Side chain changes in a minibinder for a Leptospira PF09969 family protein

The target, a PF09969 family protein from Leptospira (possibly one domain of it): MGKKIWTLREAKEVLPTIIEITSEYYEKCSVLAKELRASIYPENVMETKEAEIADLVQSWSGQMLALGLDVKGLWLVDFDHGKGYYCWTWGEDDVMYEHGYNDGFRSRKLIEKPSEDSDDGNQ

The starting binder, a helical miniprotein of 78 residues: MSKAEEIYELLEKHDPDESYEYLKDVIEKIKEIIKDVDEDEREEVKDMLFNIALSLIARPDRNARRLARLLRKLLAEL

Predicted complex (target, then binder):
């Protein structure tokens, strides 16, 4: 079976599932992150909390991969659409950005939509 | 370039094959840059460093985790 190629409609349709899964992992990691930020534990306990975060992120990444997504960073997924990637990260409520195969998150731009009935060439 | 952007770029180019001594050198460069960050930007830079450390913890390679620990220890000193 070949690699999934996404349409924008398919990406938007699956996004609620991605958000629900990611929210659960993000919240668990946020609790651990606050504990690390407080820096009040012995080093071995701090290292255990770091390992717990790593395990949670690996589990999250595995679920994103099982959905057919590319994981490009923490809470960041790409939808391969055949000519590049649609791009989503935690905190965004829609699939709004894209970038080329050789570009990254920082180079992403708003997804262009065809003009519905624009006649730009006749002006 | 802002001080936060300078720090971010030092950390973004991290190579999983880099030596531990190189990672410590990166931390020393960050300490020098932080000295020049004014009080208004200081908490923003600390938050940025912590978020970078979290993303490094999430990576599978040993050097990312070493760098994340160095960053966490740096933040505890600030």
């Amino acid at each position: 079976m070949g690699k999934k190629i996404w349409t924008l409609r398919e990406a938007k349709e699956v996004l609620p599932t991605i958000i629900e899964i990611t929210s659960e992992y993000y919240e668990k990691c946020s609790v651990l992150a606050k504990e690390l930020r407080a820096s009040i534990y012995p080093e071995n306990v701090m290292e255990t909390k770091e390992a717990e975060i790593a395990d949670l992120v690996q589990s999250w990444s595995g679920q994103m991969l099982a959905l057919g997504l590319d994981v490009k960073g923490l809470w960041l997924v790409d939808f391969d659409h055949g000519k590049g990637y649609y791009c989503w990260t935690w905190g965004e409520d829609d699939v709004m950005y894209e970038h080329g195969y050789n570009d990254g998150f920082r180079s992403r731009k708003l997804i262009e939509k065809p003009s519905e009935d624009s006649d730009d060439g006749n002006q | 370039m802002s001080k936060a952007e300078e720090i971010y770029e030092l950390l973004e180019k991290h190579d999983p094959d880099e030596s531990y001594e190189y990672l410590k050198d990166v931390i020393e460069k960050i300490k020098e840059i932080i000295k020049d960050v004014d009080e208004d930007e200081r908490e923003e830079v600390k938050d940025m460093l912590f978020n970078i450390a979290l993303s490094l913890i999430a990576r599978p390679d040993r050097n990312a985790r070493r760098l994340a620990r160095l960053l966490r220890k740096l933040l505890a000193e600030l």

At the outset, binder helix 3 laid Phe50, Leu54, Ile57 and Ala58 against a helical surface of the target that included Ala33, Leu36, Ile53 and Val57. Arg69, Arg72 and Lys73 on binder helix 4 faced the target's Glu43, Glu47 and Glu50, while helix 1 reached the target's Arg106 in a loop. All structures and outcomes here came from prediction rather than measurement, so real binding may differ. Each design was compared with the parent, meaning the best design up to that point, and every changed residue belonged to the binder.

Design 1. Changing Ala58 to Phe and Arg72 to Leu greatly reduced predicted binding. Ala58, on helix 3, had rested against target Val57, and Arg72, on helix 4, had formed salt bridges with target Glu43 and Glu50. The variant had no reliable placement, so its contacts could not be read. A bulky ring in an alanine's space was one possible cause, and the lost charge another.

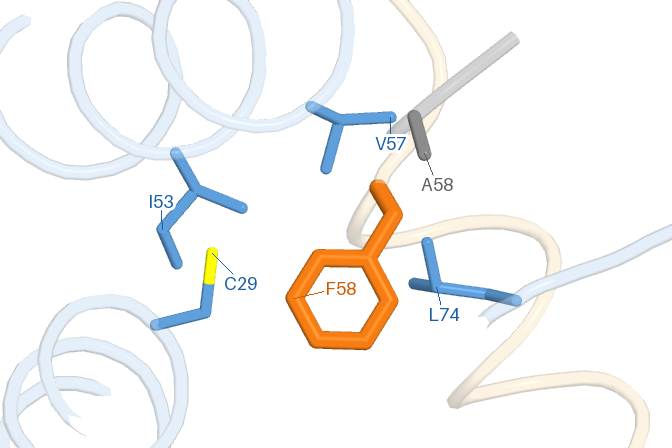
Ala58 to Phe near target Ile53, Val57 and Leu74, with the old side chain gray, the new one orange and target residues blue. In every panel, a dashed line is a polar contact in that particular model; the text follows the consensus of the predictions, so the two can differ.

Design 2. With Glu5 to Asp, Arg65 to Lys and Glu77 to Ala, the binder underperformed in silico. Neither glutamate had held a steady target contact, and Arg65 had only grazed target Ala54 and Gln58. The model again could not settle on a pose, and those marginal contacts did not explain why. The starting binder remained the parent.

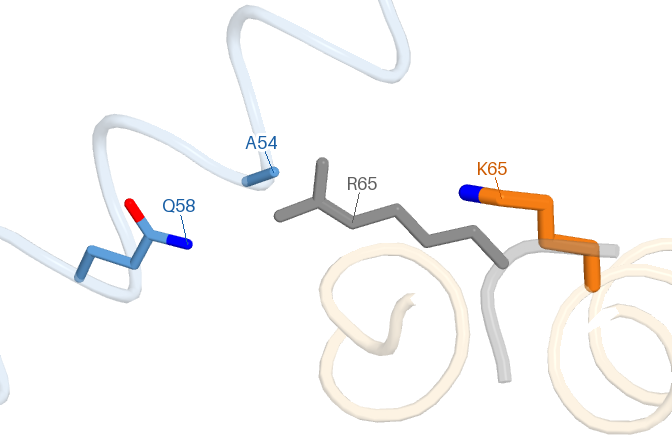
Arg65 to Lys beside target Ala54 and Gln58.

Design 3. Glu5 to Asp, Ser55 to Glu and Arg72 to Leu together improved predicted binding, and all were carried forward. The binder shifted on the target. Asp5 made a new salt bridge with target Arg106. Where Ser55 had just brushed target Leu74, the longer Glu55 packed against it and hydrogen bonded to its backbone. Position 72 left the target's glutamates for Ala33 and Leu36, nonpolar partners suited to leucine.

In the shift, binder Phe50 traded target Leu36 and Arg37 for Tyr26 and Ser30, binder Asn51 reached target Leu74, and binder Asp47 lost its salt bridge to target Arg37. Asp5 and Leu72 had each appeared in a weaker design, so their value apparently depended on the accompanying changes.

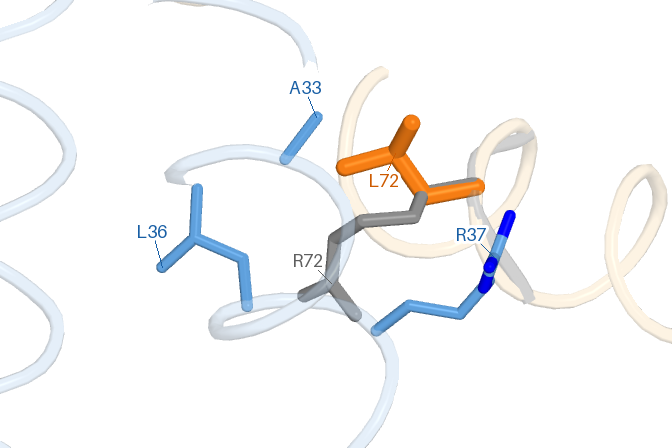
Arg72 to Leu near target Ala33, Leu36 and Arg37, with the old binder laid onto the new pose.

Design 4. The pair Tyr8 to Phe and Arg69 to Gln was computed to be strongly unfavorable. On helix 1, the ring at position 8 still lay against target Arg106 without its hydroxyl. Arg69 had paired with target Glu43 and Glu50 and leaned on Met46, whereas neutral Gln69 managed only a hydrogen bond to Glu50. Losing a cation beside those acids seemed the likelier cause.

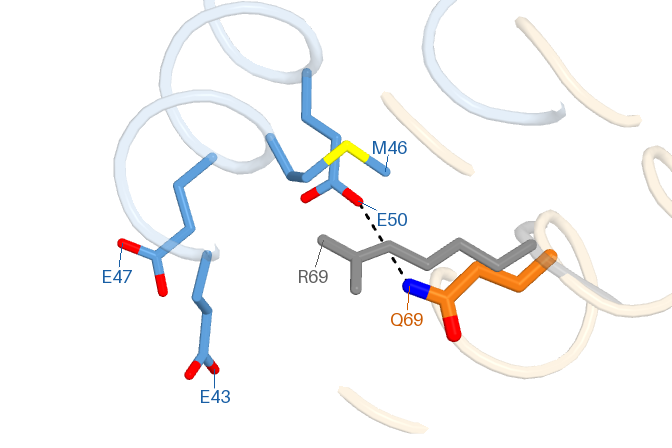
Arg69 to Gln among target Glu43, Met46, Glu47 and Glu50.

Design 5. A binder carrying Glu12 to Lys and Leu75 to Glu outperformed the parent in silico and replaced it. Position 12 had no steady target contact in either form. Leu75, on helix 4, had none either, but Glu75 formed a salt bridge with target Arg37. Giving that arginine an acidic partner again plausibly helped, although the charge reversal at position 12 may also have contributed.

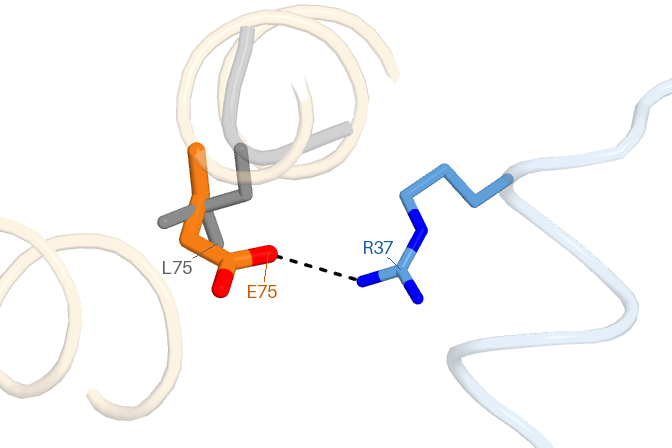
Leu75 to Glu beside target Arg37.

Design 6. Predicted binding fell sharply with Asp5 to Ser and Ala58 to Leu. Serine gave up the salt bridge to target Arg106, and binder Glu44 lost its own bridge to that residue, though binder Arg65 gained one to target Glu50. Leu58 touched the same target residues as alanine had, Ala54 and Val57. Crowding there and the loss of charge pairing were both plausible causes.

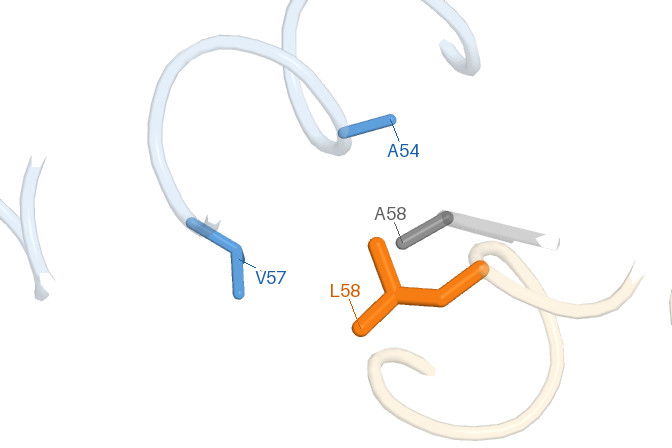
Ala58 to Leu against target Ala54 and Val57.

Design 7. Ile57 to Gln, combined with Lys73 to Val, underperformed in silico. Gln57 still sat against target Glu50 and Ile53, but a polar amide was probably a poorer neighbor for Ile53 than a branched hydrocarbon. Position 73 stayed peripheral, skimming target Ser39 as lysine and Arg37 as valine.

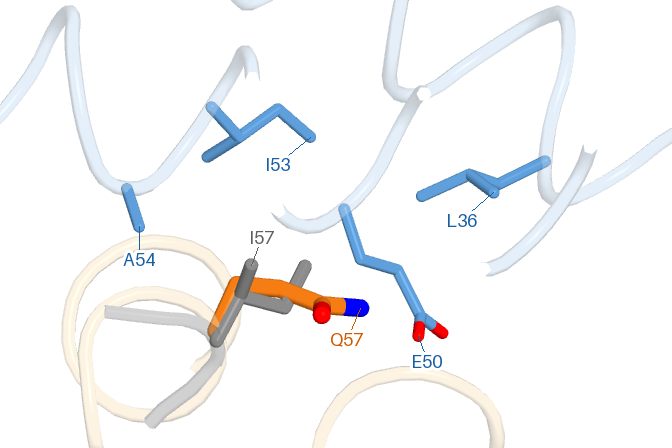
Ile57 to Gln among target Leu36, Glu50, Ile53 and Ala54.

Design 8. The combination of Tyr8 to His, Glu55 to Phe and Arg69 to Leu was computed to be highly unfavorable. His8 stayed against target Arg106. Phe55 still covered target Gly73 and Leu74, but its ring could not hydrogen bond to the Leu74 backbone. Leu69 gave up the salt bridges to target Glu43 and Glu50 for glancing contacts. A new hydrogen bond from the backbone of binder Ala58 to target Gln58 apparently did not make up for these polar losses.

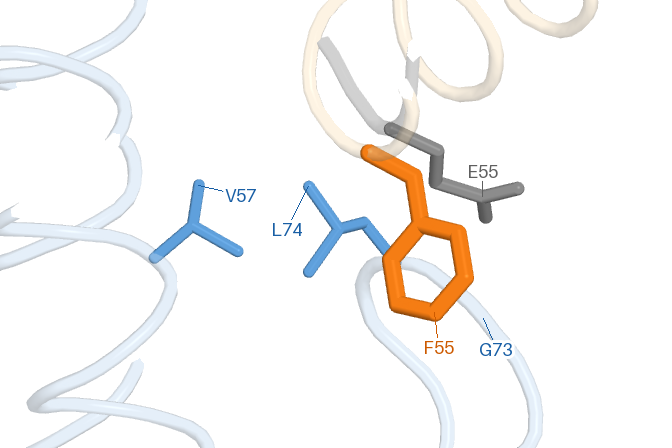
Glu55 to Phe near target Val57, Gly73 and Leu74.

Design 9. After Asp5 to Glu and Ala76 to Gly, predicted binding was essentially unchanged, and the parent stayed. The salt bridge from position 5 to target Arg106 faded to a light touch, as did the packing of position 76 on target Arg37. Meanwhile binder Arg65 settled against target Glu50, and the backbone of binder Leu72 hydrogen bonded to target Arg37. Gains and losses may have canceled.

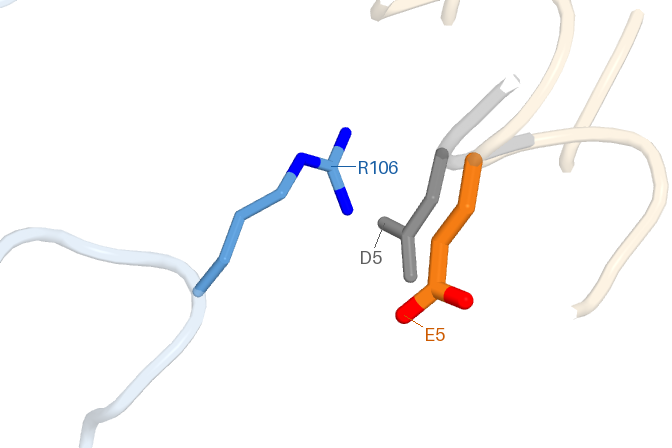
Asp5 to Glu beside target Arg106.

Design 10. Ala4 to Ile, Ala58 to Val and Arg65 to Gln underperformed by a wide margin in silico. Position 4 lost a faint contact with target Arg106, and position 65 remained barely within reach of target Glu50. Val58 kept alanine's partners, target Ala54 and Val57, but binder Leu54 came away from target Trp75 and binder Glu44 lost its bridge to target Arg106. Even a modest enlargement at position 58 may have kept helix 3 from seating closely.

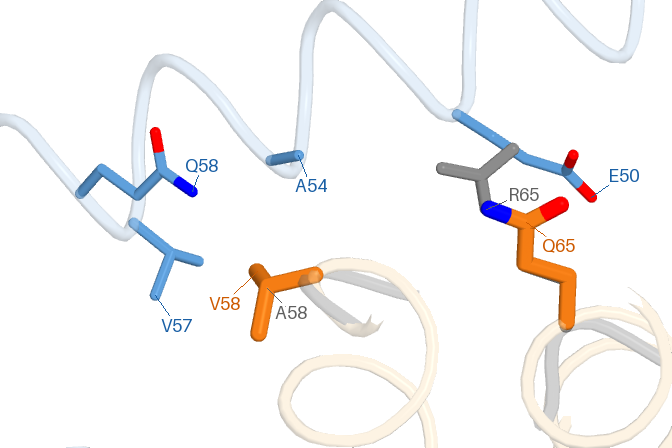
Ala58 to Val and Arg65 to Gln near target Glu50, Ala54, Val57 and Gln58.

Design 11. Changing Ala4 to Ser and Glu55 to Lys cut predicted binding steeply. Ser4 turned a faint contact with target Arg106 into a hydrogen bond. Lys55 abandoned target Gly73 and Leu74 and bonded to the backbone of target Lys72 instead. A carboxylate accepts hydrogen bonds while lysine donates them, which probably explained why lysine could not take over the Leu74 contact.

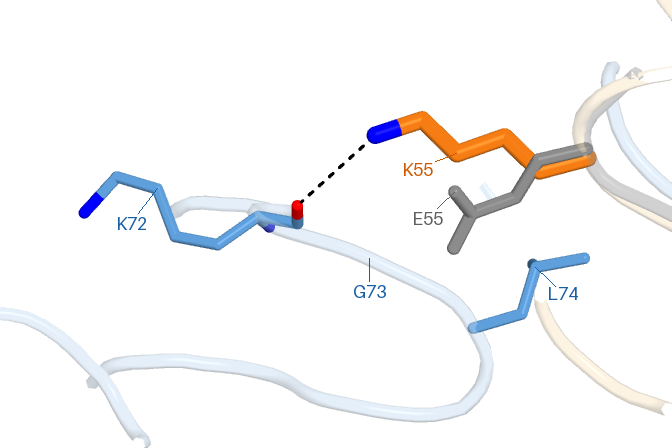
Glu55 to Lys near target Lys72, Gly73 and Leu74.

Design 12. Ala58 to Ile with Glu75 to Trp was computed to be very unfavorable. Trp75 of the binder spread over target Ala33, Lys34 and Arg37, but forfeited the salt bridge to Arg37. Ile58 found no partners beyond target Ala54 and Val57. As with valine at position 58, binder Leu54 lost target Trp75, again suggesting that a branched side chain propped the helix away.

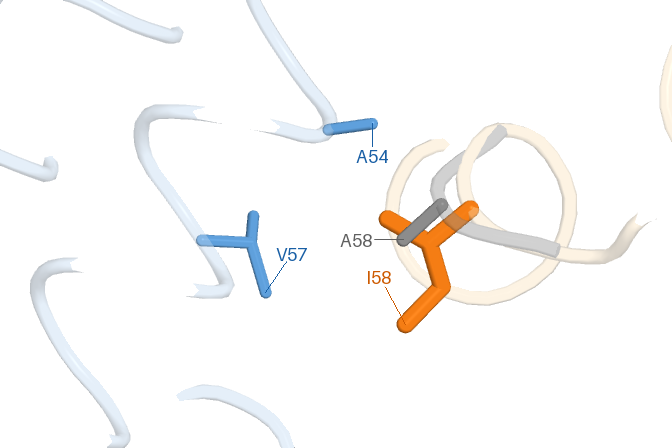
Ala58 to Ile against target Ala54 and Val57.

Design 13. With Phe50 to Trp, Glu55 to Tyr and Arg69 to Lys, predicted binding was much reduced. The larger ring at position 50 kept target Ser30 and Ala33 but exchanged Tyr26 for Lys34. Tyr55 packed without the hydrogen bond to target Leu74. Lys69 paired with target Glu50 but not Glu43, perhaps because it lacked arginine's reach and broad guanidinium group. Binder Leu72 also lost target Leu36, leaving no single clear culprit.

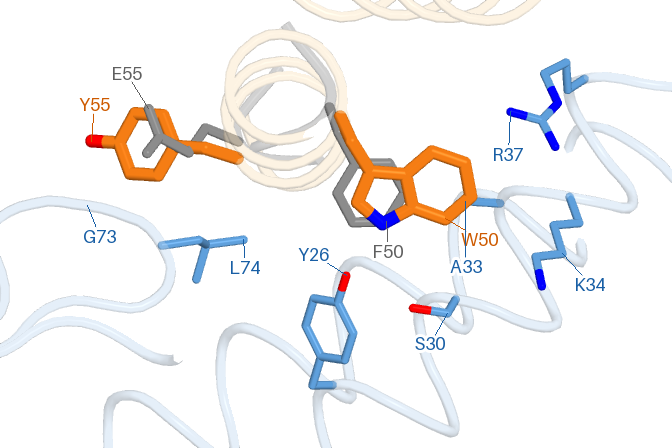
Phe50 to Trp and Glu55 to Tyr near target Tyr26, Ser30, Ala33, Lys34 and Leu74.

Design 14. The binder with Glu55 to Pro and Ile57 to Arg severely underperformed in silico. Glu55 had held target Leu74 and Ile57 had packed against target Glu50 and Ile53, but the variant yielded no trustworthy pose. Proline may have distorted helix 3, and arginine put a charge where a hydrocarbon had served.

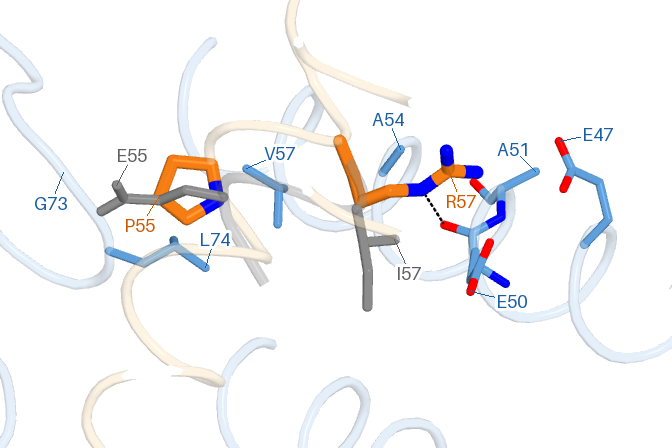
Glu55 to Pro and Ile57 to Arg near target Glu50, Ala54, Val57 and Leu74.

Design 15. Arg65 to Lys plus Ala76 to Gly was computed to be favorable, and this became the parent. Both lay on helix 4. Position 65 only grazed target Glu50 before and after, while Gly76 loosened the contact with target Arg37, so the contacts offered no clear explanation. Neither change was a dependable gain, since Gly76 had been part of a neutral design and Lys65 part of a weaker one.

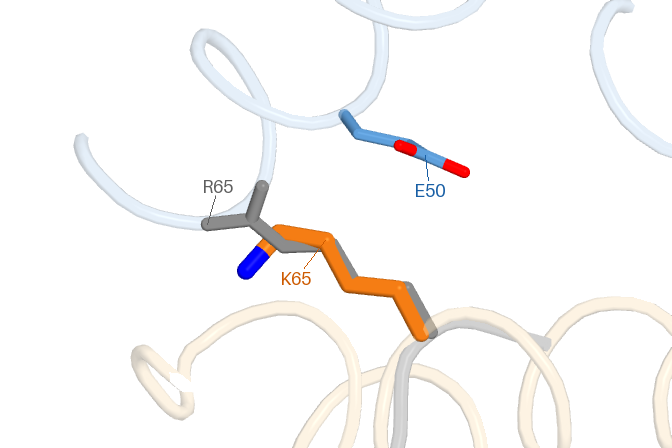
Arg65 to Lys beside target Glu50.

Design 16. Returning Lys65 to Arg while changing Leu72 to Phe reduced predicted binding. Position 65 stayed at the fringe of target Glu50, and Phe72 met the same target residues as leucine, Ala33 and Leu36. The rigid ring may have fitted less well, but the reversal at position 65 could equally have been responsible.

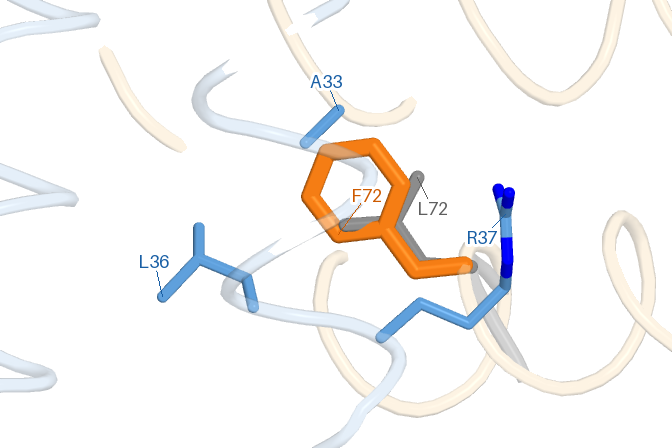
Leu72 to Phe near target Ala33, Leu36 and Arg37.

Design 17. Glu55 to Ile, Arg69 to His and Leu72 to Val proved strongly unfavorable in the computation. Ile55 touched target Leu74 without bonding to its backbone. His69, shorter than arginine and mostly neutral, touched target Leu36 and hydrogen bonded to Glu50, but lost the salt bridges to Glu43 and Glu50. Val72 left target Ala33 and Leu36 for Arg37. Each loss could have contributed.

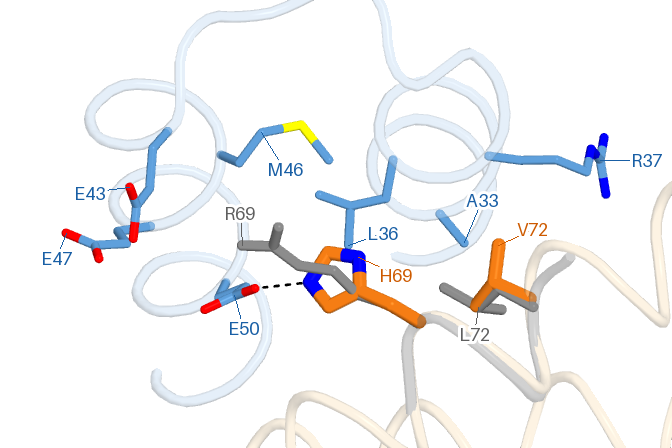
Arg69 to His and Leu72 to Val near target Ala33, Leu36, Arg37, Glu43 and Glu50.

Design 18. Predicted binding improved with Asp15 to Glu, Leu23 to Gln and Ala68 to Gly, and all were kept. These positions, in a loop, helix 2 and helix 4 respectively, had no steady target contact before or after. The backbone of binder Leu72 gained a hydrogen bond to target Arg37, while binder Arg69 came off target Met46. Any benefit was presumably indirect, perhaps a small adjustment of helix 4.

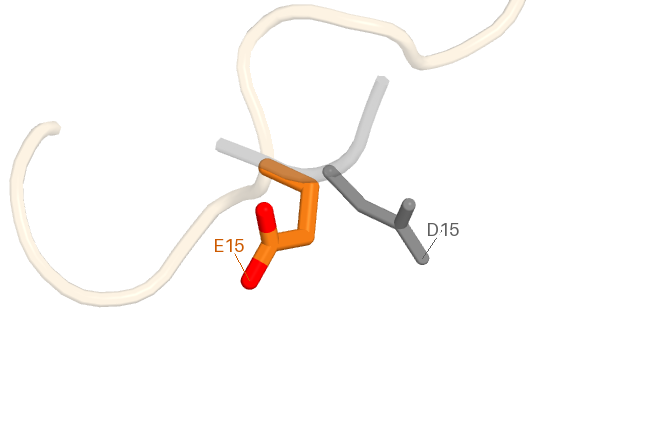
Asp15 to Glu, with no target residue close enough to be drawn.

Design 19. Asp17 to Ser and Asp40 to Glu left predicted binding about the same, so the parent was retained. Neither the loop position 17 nor position 40 on helix 3 engaged the target steadily in either form, which fitted the neutral result.

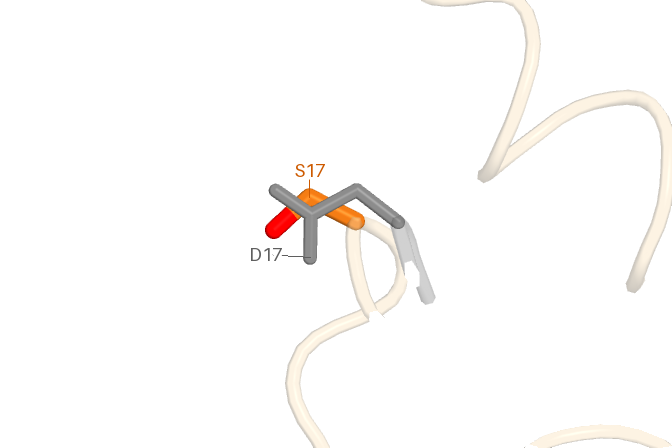
Asp17 to Ser, with no target residue near enough to be shown.

The best overall was design 18, which combined the changes from designs 3, 5, 15 and 18. It far outperformed the starting binder in silico, and its interface was predicted with confidence.

Its sequence: MSKADEIYELLKKHEPDESYEYQKDVIEKIKEIIKDVDEDEREEVKDMLFNIALELIARPDRNAKRLGRLLLKLEGEL

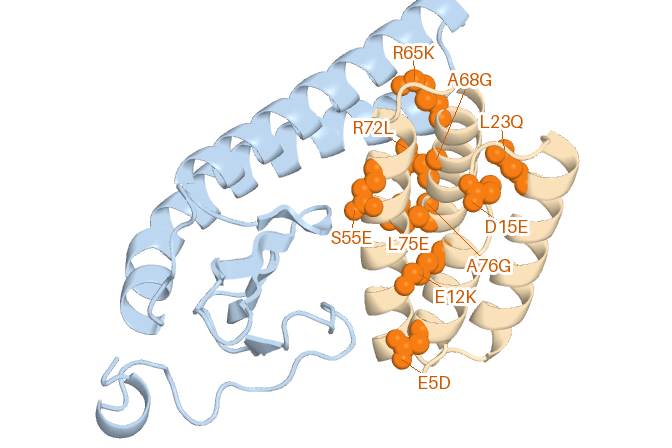
The final complex, with the target pale blue, the binder pale orange and side chains that differ from the start as orange spheres.

Because changes always came in groups, the preferences at single positions remained inferences. The predictions favored a closely fitted nonpolar center on binder helix 3: Phe50 against target Tyr26, Ser30 and Ala33, Leu54 against target Cys29, Ile53, Leu74 and Trp75, and Ile57 against target Leu36, Glu50 and Ile53. Position 58 appeared to need a small side chain opposite target Ala54 and Val57. On helix 4, leucine at position 72 suited the surface at target Ala33.

Around that center, the predictions favored matched polar groups. Binder Glu55 hydrogen bonded to the backbone of target Leu74, and binder Asn51 to target Trp75. Acids met the target's arginines, with binder Asp5 and Glu44 at Arg106, where binder Tyr8 also packed, and binder Glu75 at Arg37. Arginines met the target's acids, with binder Arg62 at Glu47 and binder Arg69 at Glu50.

The predictions argued against enlarging Ala58 or replacing Glu55 or Arg69, since every design that did so fared far worse. On thinner evidence, they also disfavored polar residues at position 57, tryptophan at 50 or 75, and phenylalanine or valine at 72.